# Substitutions in a minibinder against the ferric uptake regulation protein

The target was the ferric uptake regulation protein from Betaproteobacteria.

Target sequence: MEPLVAKPNLAGHLRACGVTPTQQRLIISEVLFDKRQHLSAEQILRKVAHRDASVSRATVYNTLNLFVDKKLIKALIINKSKVFYDTNVSNHHHVYNVDTGELVDVCADHVVISALPPLPSGIELEGADVVIRVRQAPVA

Starting binder sequence: QRRYYTDEEEQWDVVRYVFMRHLSRGPARVNYAGLVRDIREAGVEISDEILDVIREMVRDAKELAAQ

Predicted structure:
């Protein structure tokens, strides 16, 4: 059972990561921290619009970028343009079913990354995430 | 030939992706013409709604650059 950030604690949660809790940011936070989940930007936008239709698409995108930058959420890049936002910021991995579009968490213990390539000068490791892509098996 | 996305969600994913690429170069370098060009080149047929979002994105980036 994943912990939720209760509504009264959202402002403190944002401030702890260096984010000023504007009303629009709090509405977006309420959607995100309702539970441990993976949401696309468009899913977040729909849930936010249900609560306050005045929150613009640009505000949602900018806020998600800020929240990733401040490590409140993680961005999981599925392909060049498709991203899920993950409210579980702990180290873990994912299984993505390319046929169903479903994303499932994988414990860090179940995947071993044995080596990483050397990093260029001036670059430091932010993290490493494994996405294991699966599909439906052919039916005989 | 340009590829046109017909899935609305996929179109918005591309718009967001292009915006994030521009923003990563620095908020002061984000501009309307550059976003329109790159979004169109990525295969999105730009609607009036997308143009409005691009305008908001440029405005927000300029405010960030001014801080």
């Amino acid at each position: 059972m994943e912990p939720l950030v209760a509504k009264p604690n959202l402002a403190g949660h944002l401030r702890a990561c260096g984010v000023t809790p504007t009303q629009q940011r709090l509405i977006i936070s309420e959607v995100l921290f309702d539970k441990r989940q993976h949401l696309s930007a468009e899913q977040i936008l729909r849930k936010v619009a249900h609560r306050d239709a005045s929150v613009s698409r640009a505000t949602v995108y900018n806020t998600l970028n800020l929240f990733v930058d401040k490590k409140l959420i993680k961005a999981l890049i599925i392909n060049k343009s498709k991203v899920f936002y993950d409210t579980n910021v702990s180290n873990h991995h994912h299984v993505y079913n390319v046929d169903t579009g479903e994303l499932v968490d994988v414990c860090a213990d179940h995947v071993v990354i044995s080596a990483l390539p050397p990093l260029p000068s001036g670059i430091e490791l932010e993290g490493a995430d494994v996405v294991i892509r699966v599909r439906q098996a052919p039916v005989a | 030939q340009r590829r046109y996305y017909t899935d609305e969600e996929e179109q918005w994913d591309v718009v967001r992706y292009v915006f994030m690429r521009h923003l990563s170069r620095g908020p002061a370098r984000v501009n309307y013409a550059g976003l329109v060009r790159d979004i169109r080149e990525a295969g999105v047929e730009i609607s009036d709604e997308i143009l409005d979002v691009i305008r908001e994105m440029v405005r927000d980036a300029k405010e960030l650059a001014a801080q």

Every structure and every effect on binding described here was predicted by computation, not measured.

## Helix 1 and the target's Tyr61, Arg46 and Ser81

The first candidate carried Arg16Ala in binder helix 1. Arg16 had rested against the target's Tyr61 and Val83 and hydrogen-bonded to the backbone of its Ser81. The Arg16Ala form was predicted to grip the target more tightly, and it became the parent, the design on which further substitutions were made. Ala16 touched only Tyr61, and the binder shifted so that its Trp12 formed a backbone hydrogen bond with that tyrosine. A small side chain probably let the helix settle better.

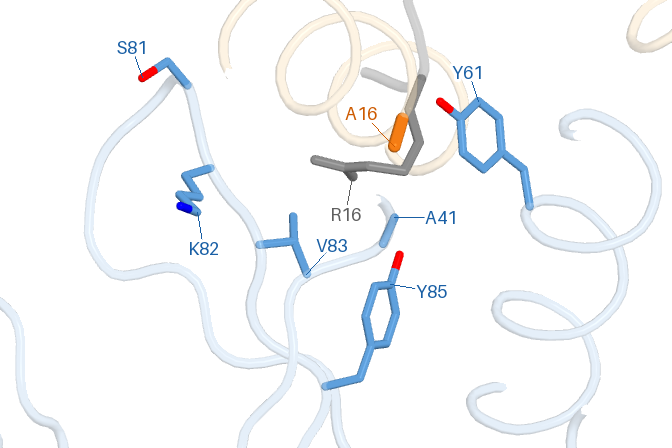
Arg16Ala near the target's Tyr61, Ser81 and Val83, with the old side chain gray, the new one orange and target residues blue. In every panel, a dashed line is a polar contact in that particular model; the discussion ignores those that don't recur across predictions.

Glu9Tyr replaced a helix 1 residue that formed a salt bridge with the target's Arg46. In terms of predicted binding, it made the binder inferior to the parent. Tyr9 lay against the target's Glu42 and Arg46, but a neutral ring apparently could not compensate for the lost charge pair.

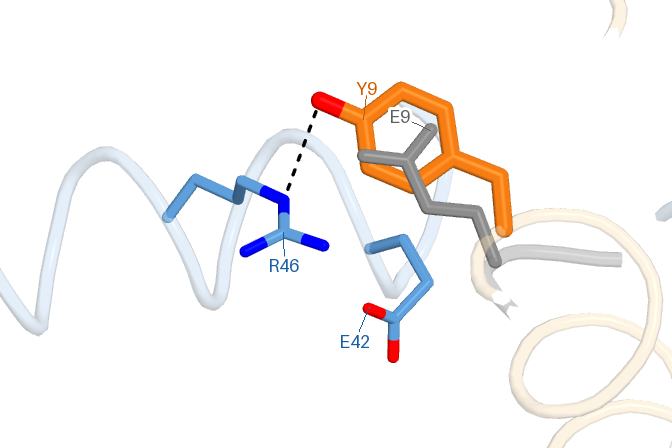
Glu9Tyr with the target's Glu42 and Arg46.

Tyr17Asp changed a helix 1 residue that contacted the target's Lys80, Ser81 and Val83. This candidate was expected to bind far more loosely, and no reliable complex emerged. A short, charged aspartate was probably a poor replacement for a ring covering nonpolar surface.

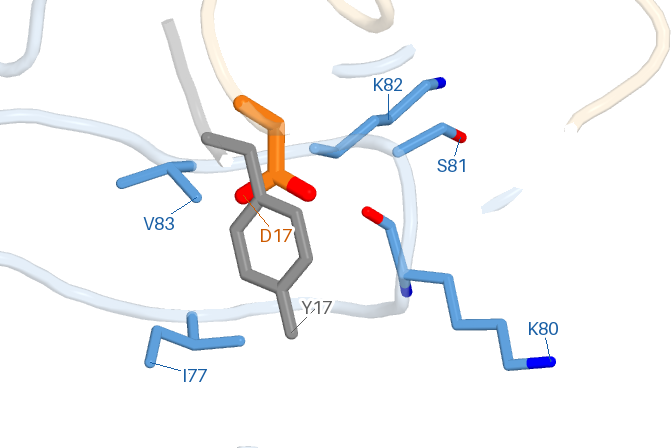
Tyr17Asp with the target's Ile77, Lys80, Ser81 and Val83.

## Helix 3 and its polar neighbors

Met57Ile altered the helix 3 residue lying against the target's Ala58 and Tyr61. The modelled grip was tighter, and this candidate became the parent. Ile57 kept both partners, while binder Val53 reached Ala58, Leu23 reached Tyr61 and Ser24 made a backbone hydrogen bond with the target's Asn65. The Trp12 hydrogen bond disappeared. The stiffer, branched isoleucine may have seated the helices more snugly.

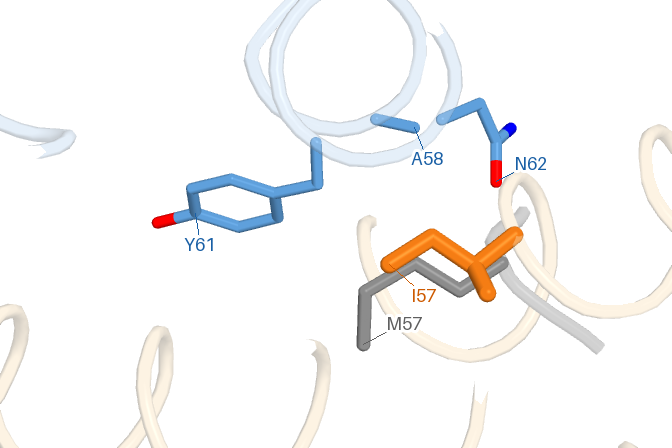
Met57Ile with the target's Ala58, Tyr61 and Asn62.

Glu56Arg reversed the charge of a helix 3 residue that hydrogen-bonded to the target's Ser56 and touched its Ala58. The resulting binder was predicted to be inferior to the parent. Arg56 retained only the Ala58 contact, and binder Val53 drew away from that alanine. Positive charge may have been unwelcome so near the target's Arg57.

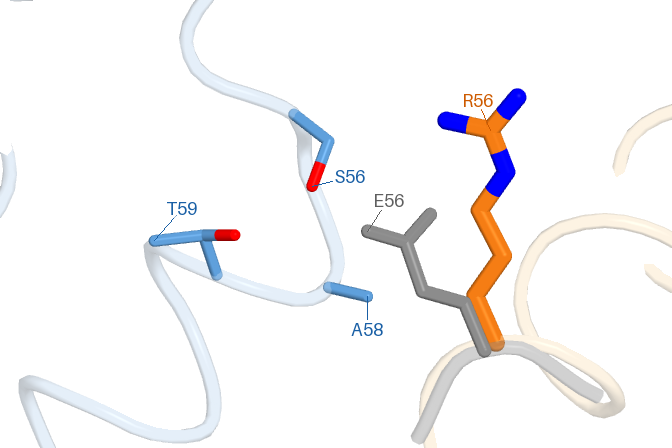
Glu56Arg with the target's Ser56, Ala58 and Thr59.

The next candidate combined Asp13Thr in helix 1 with Glu56Pro. Asp13 had formed a salt bridge with the target's Lys82, and Glu56 had engaged Ser56 and Ala58. Predicted binding was far looser, with no dependable placement on the target. Proline could have distorted helix 3, but the two substitutions were not tested separately.

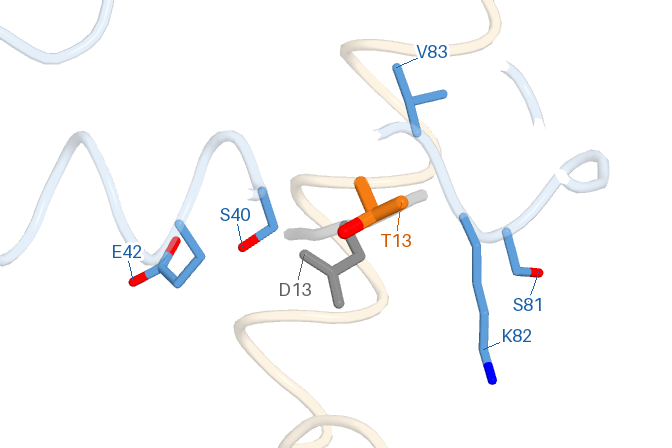
Asp13Thr with the target's Glu42, Ser81 and Lys82.

Glu9Tyr was then paired with Asp60Asn in helix 3. Glu9 had touched the target's Glu42 and paired with Arg46, while Asp60 had hydrogen-bonded to its Asn62. This form was computed to grip less tightly than the parent. Tyr9 touched only Glu42, and Asn60 met Asn62 without the hydrogen bond. Since Glu9Tyr had already been unfavorable alone, the effect of Asp60Asn remained uncertain.

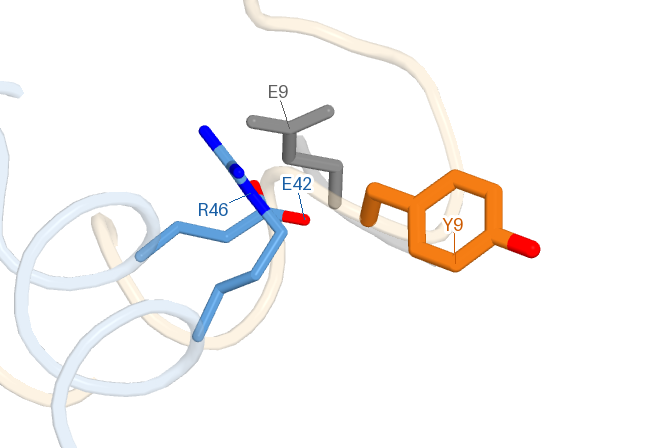
Glu9Tyr, from the double substitution, with the target's Glu42 and Arg46.

## Around Tyr61 and the flanking loops

Phe19Asp replaced a helix 1 ring that leaned on the target's Tyr61. For predicted binding, it left the binder far inferior to the parent, and the complex could not be modelled with confidence. Exchanging an aromatic contact for a carboxylate that prefers water was the likely cause.

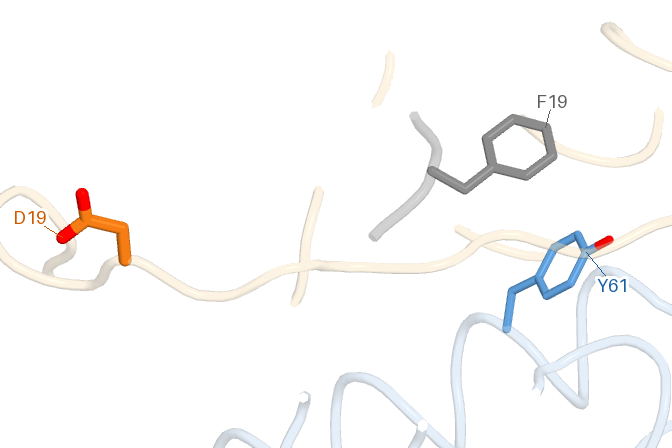
Phe19Asp, overlaid on the parent's pose, with the target's Tyr61.

Ala16Met lengthened the small binder side chain facing the target's Tyr61. This candidate was expected to bind more loosely. Met16 reached the target's Ala41, Leu64 and Tyr85 as well as Tyr61, but binder Asp13, Leu23 and Ser24 lost their contacts with Lys82, Tyr61 and Asn65, respectively. As with the original arginine, bulk here seemed to compromise the fit of the helix, however much the side chain itself touched.

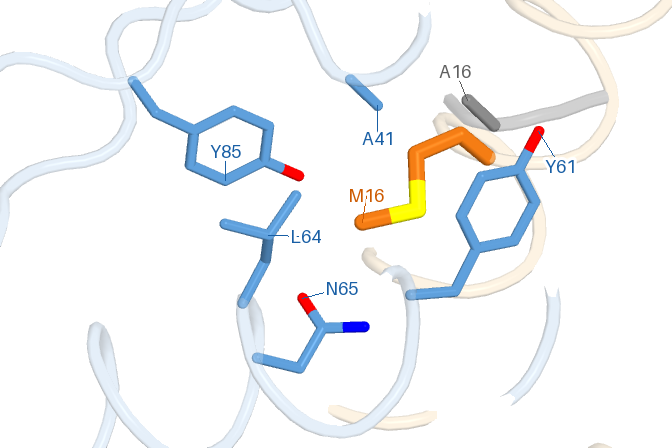
Ala16Met with the target's Ala41, Tyr61, Leu64 and Tyr85.

Glu56Asp shortened the binder's acidic side chain at the target's Ser56 and Ala58. This form was predicted to grip about as tightly as the parent and was not kept. Asp56 lost the hydrogen bond and only grazed Ala58. Taken with Glu56Arg, this suggested that charge mattered more here than the hydrogen bond.

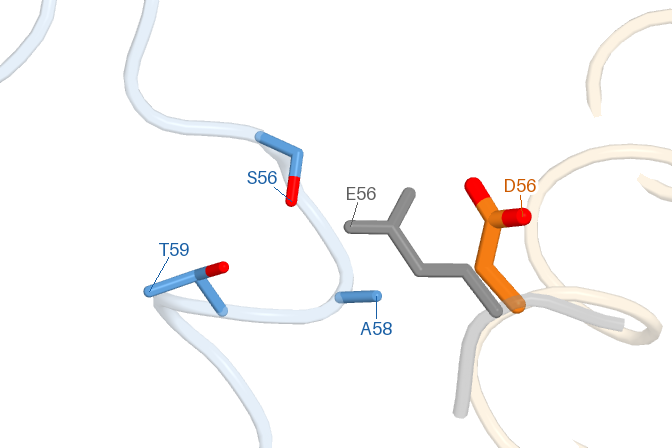
Glu56Asp with the target's Ser56, Ala58 and Thr59.

Val14Pro altered a helix 1 residue touching the target's Ser81. The modelled binder was on par with the parent, which was retained. Pro14 preserved the contact. Proline often disrupts helices, and the contacts did not explain why it was tolerated here.

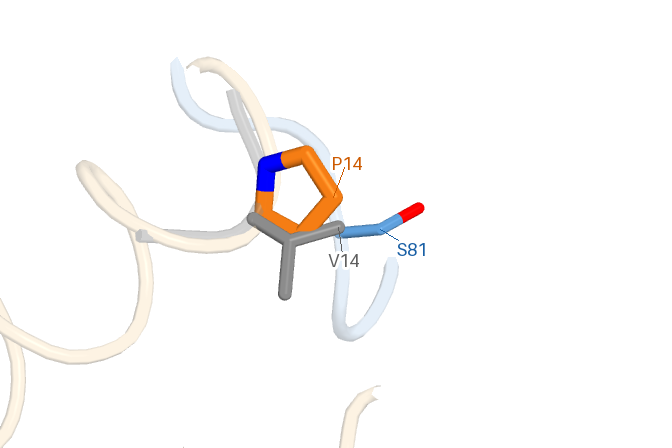
Val14Pro with the target's Ser81.

Asp13Tyr and Ala16Tyr were introduced together, replacing the binder residues that paired with the target's Lys82 and touched its Tyr61. Predicted binding was far looser, and no trustworthy complex was obtained. Crowding at position 16 would agree with the arginine and methionine results, although Tyr13 may also have contributed.

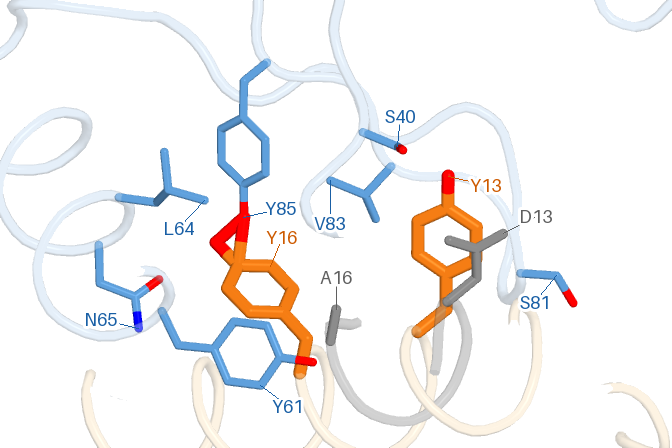
Asp13Tyr and Ala16Tyr with the target's Ser40, Tyr61, Ser81, Val83 and Tyr85.

## The Asn62 and Asn65 edge and the Ile77 to Val83 patch

Ser24Ala changed a helix 1 residue that made a backbone hydrogen bond with the target's Asn65. Its computed grip matched that of the parent, and it was not adopted. Ala24 made the same bond, which evidently needed no serine hydroxyl.

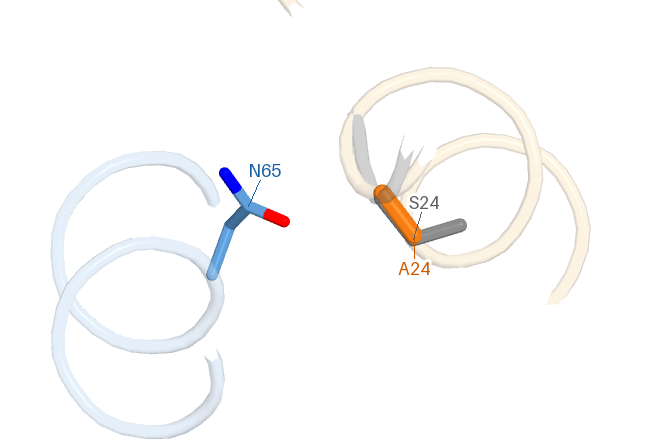
Ser24Ala with the target's Asn65.

Tyr17Ala was combined with Ser24Asn. Tyr17 had covered the target's Ile77, Lys80 and Ser81, and Ser24 had bonded to Asn65. The pair was predicted to make the binder far inferior to the parent. Ala17 touched Ser81 and Val83 but reached neither Ile77 nor Lys80, and Asn24 had no lasting partner. Loss of the ring was a plausible cause, given Tyr17Asp, but its share could not be isolated.

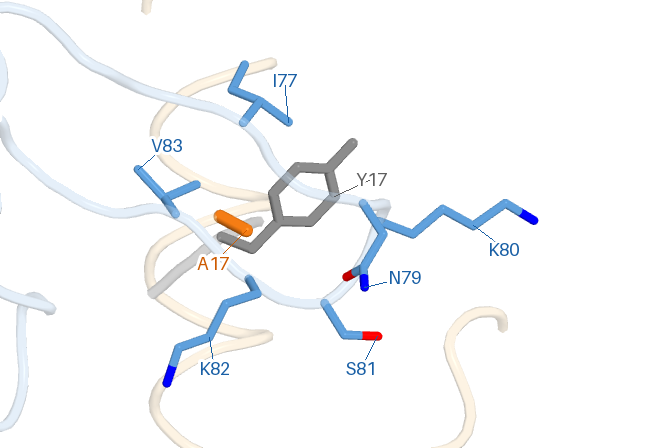
Tyr17Ala with the target's Ile77, Lys80, Ser81 and Val83.

Another candidate joined Asp13Asn with Asp60Glu. Asp13 had paired with the target's Lys82, and Asp60 had hydrogen-bonded to its Asn62. This design was expected to bind more tightly, and it became the parent. Asn13 lay against the target's Ser81, while Glu60 touched Ala58 and hydrogen-bonded to Thr59. Binder Trp12 regained its bond with Tyr61, although Leu23 lost contact with that ring and Ser24 with Asn65. Glutamate's longer reach or the neutral amide at position 13 may have helped, but neither was tested alone.

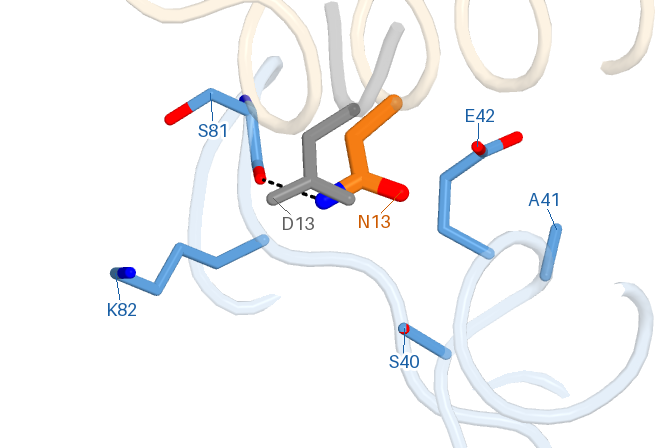
Asp13Asn with the target's Glu42, Ser81 and Lys82.

Tyr17Trp enlarged the binder ring that now lay across the target's Ile77, Lys80 and Val83. The Tyr17Trp form was predicted to grip less tightly. Trp17 missed Ile77, and nearby binder Met20 moved from the target's Ala75 and Tyr85 to Val83. The patch appeared to need a particular shape as well as an aromatic ring.

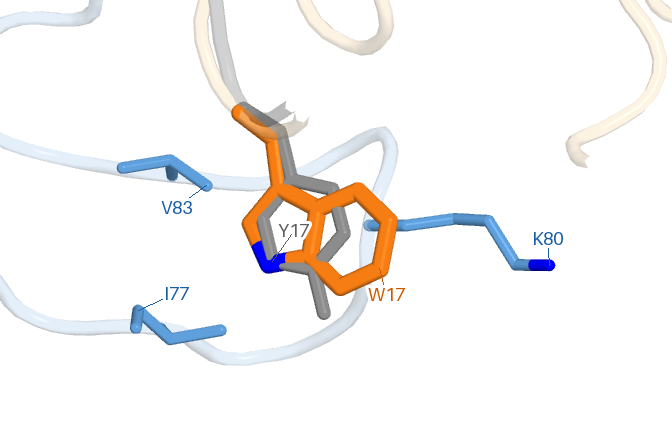
Tyr17Trp with the target's Ile77, Lys80 and Val83.

Ala61Leu enlarged a helix 3 residue that only brushed the target's Asn62. In modelled binding, it was on par with the parent and was not carried forward. Leu61 remained just as peripheral, so its extra bulk probably had little to engage.

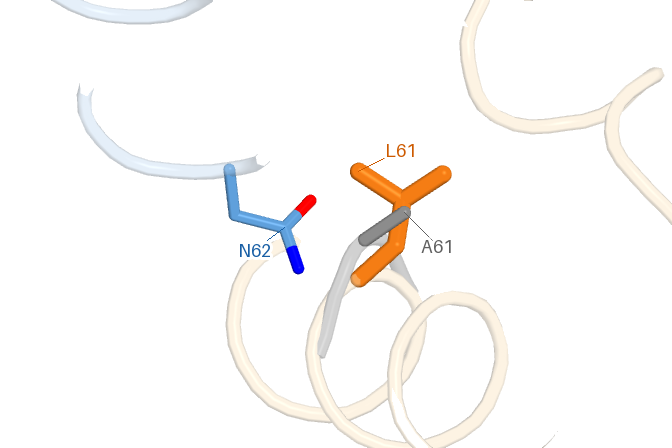
Ala61Leu with the target's Asn62.

Phe19Glu replaced the binder ring now touching the target's Tyr61 and Asn62. This candidate was expected to bind far more loosely and had no reliable bound arrangement. A longer acid served no better than aspartate, again suggesting a need for nonpolar surface.

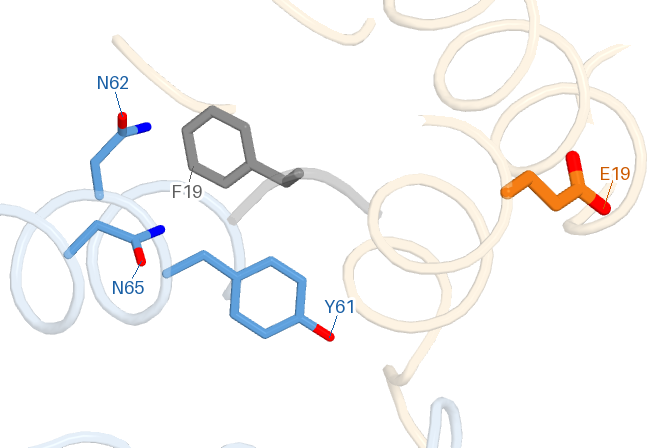
Phe19Glu, overlaid on the parent's pose, with the target's Tyr61, Asn62 and Asn65.

Tyr17Glu placed an acid where the binder's tyrosine had met the target's Ile77, Lys80 and Val83. The computed grip was far weaker than the parent's. Glu17 touched Lys80 and Val83 but formed no salt bridge and lost Ile77, while binder Tyr5, Trp12 and Phe19 also lost interactions. The nearby lysine apparently could not make an acid suit this partly hydrophobic patch.

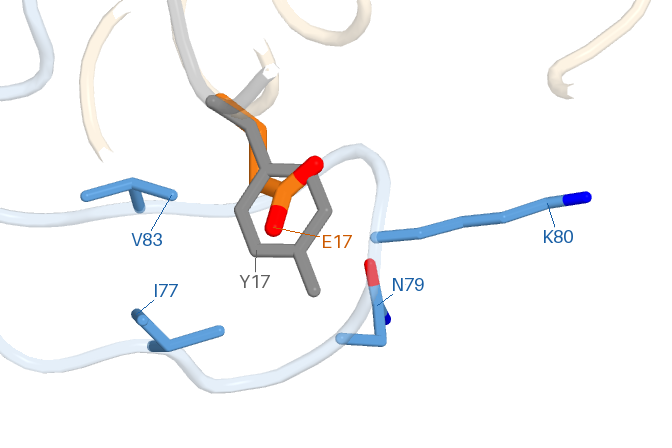
Tyr17Glu with the target's Ile77, Lys80 and Val83.

## What the target asks of a binder

The best design carried Asp13Asn, Arg16Ala, Met57Ile and Asp60Glu. It was predicted to bind far better than the starting design, with a confidently modelled interface.

Final binder sequence: QRRYYTDEEEQWNVVAYVFMRHLSRGPARVNYAGLVRDIREAGVEISDEILDVIREIVREAKELAAQ

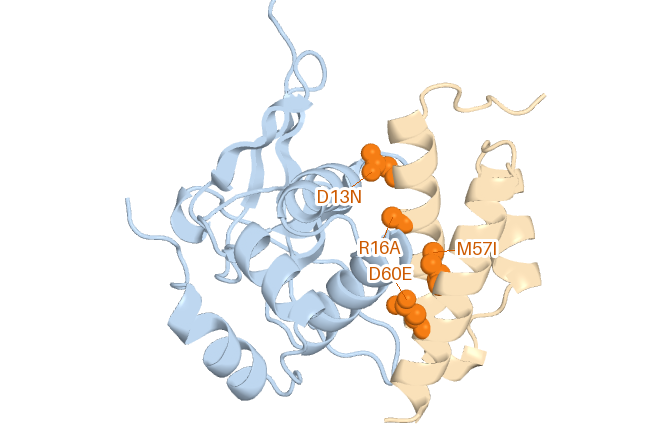
The final complex, with the target pale blue, the binder pale orange and side chains that differ from the start shown as orange spheres.

The predictions favored a largely nonpolar center around the target's Tyr61, with a small alanine at binder position 16, phenylalanine at 19 and a branched isoleucine at 57. They favored tyrosine at 17 over the target's Ile77, Lys80 and Val83. Binder Trp12, against Glu42 and Arg57, and Met20, against Ala75, Ile77 and Tyr85, extended this surface but were never varied.

At the edges, the predictions favored glutamate at binder position 9 opposite the target's Arg46, either acid at 56, and Asn13 together with Glu60. Binder positions 14, 24 and 61 tolerated the single substitutions tried. The predictions argued against bulk at 16, acids at 17 or 19, tryptophan at 17, tyrosine at 9 and arginine at 56.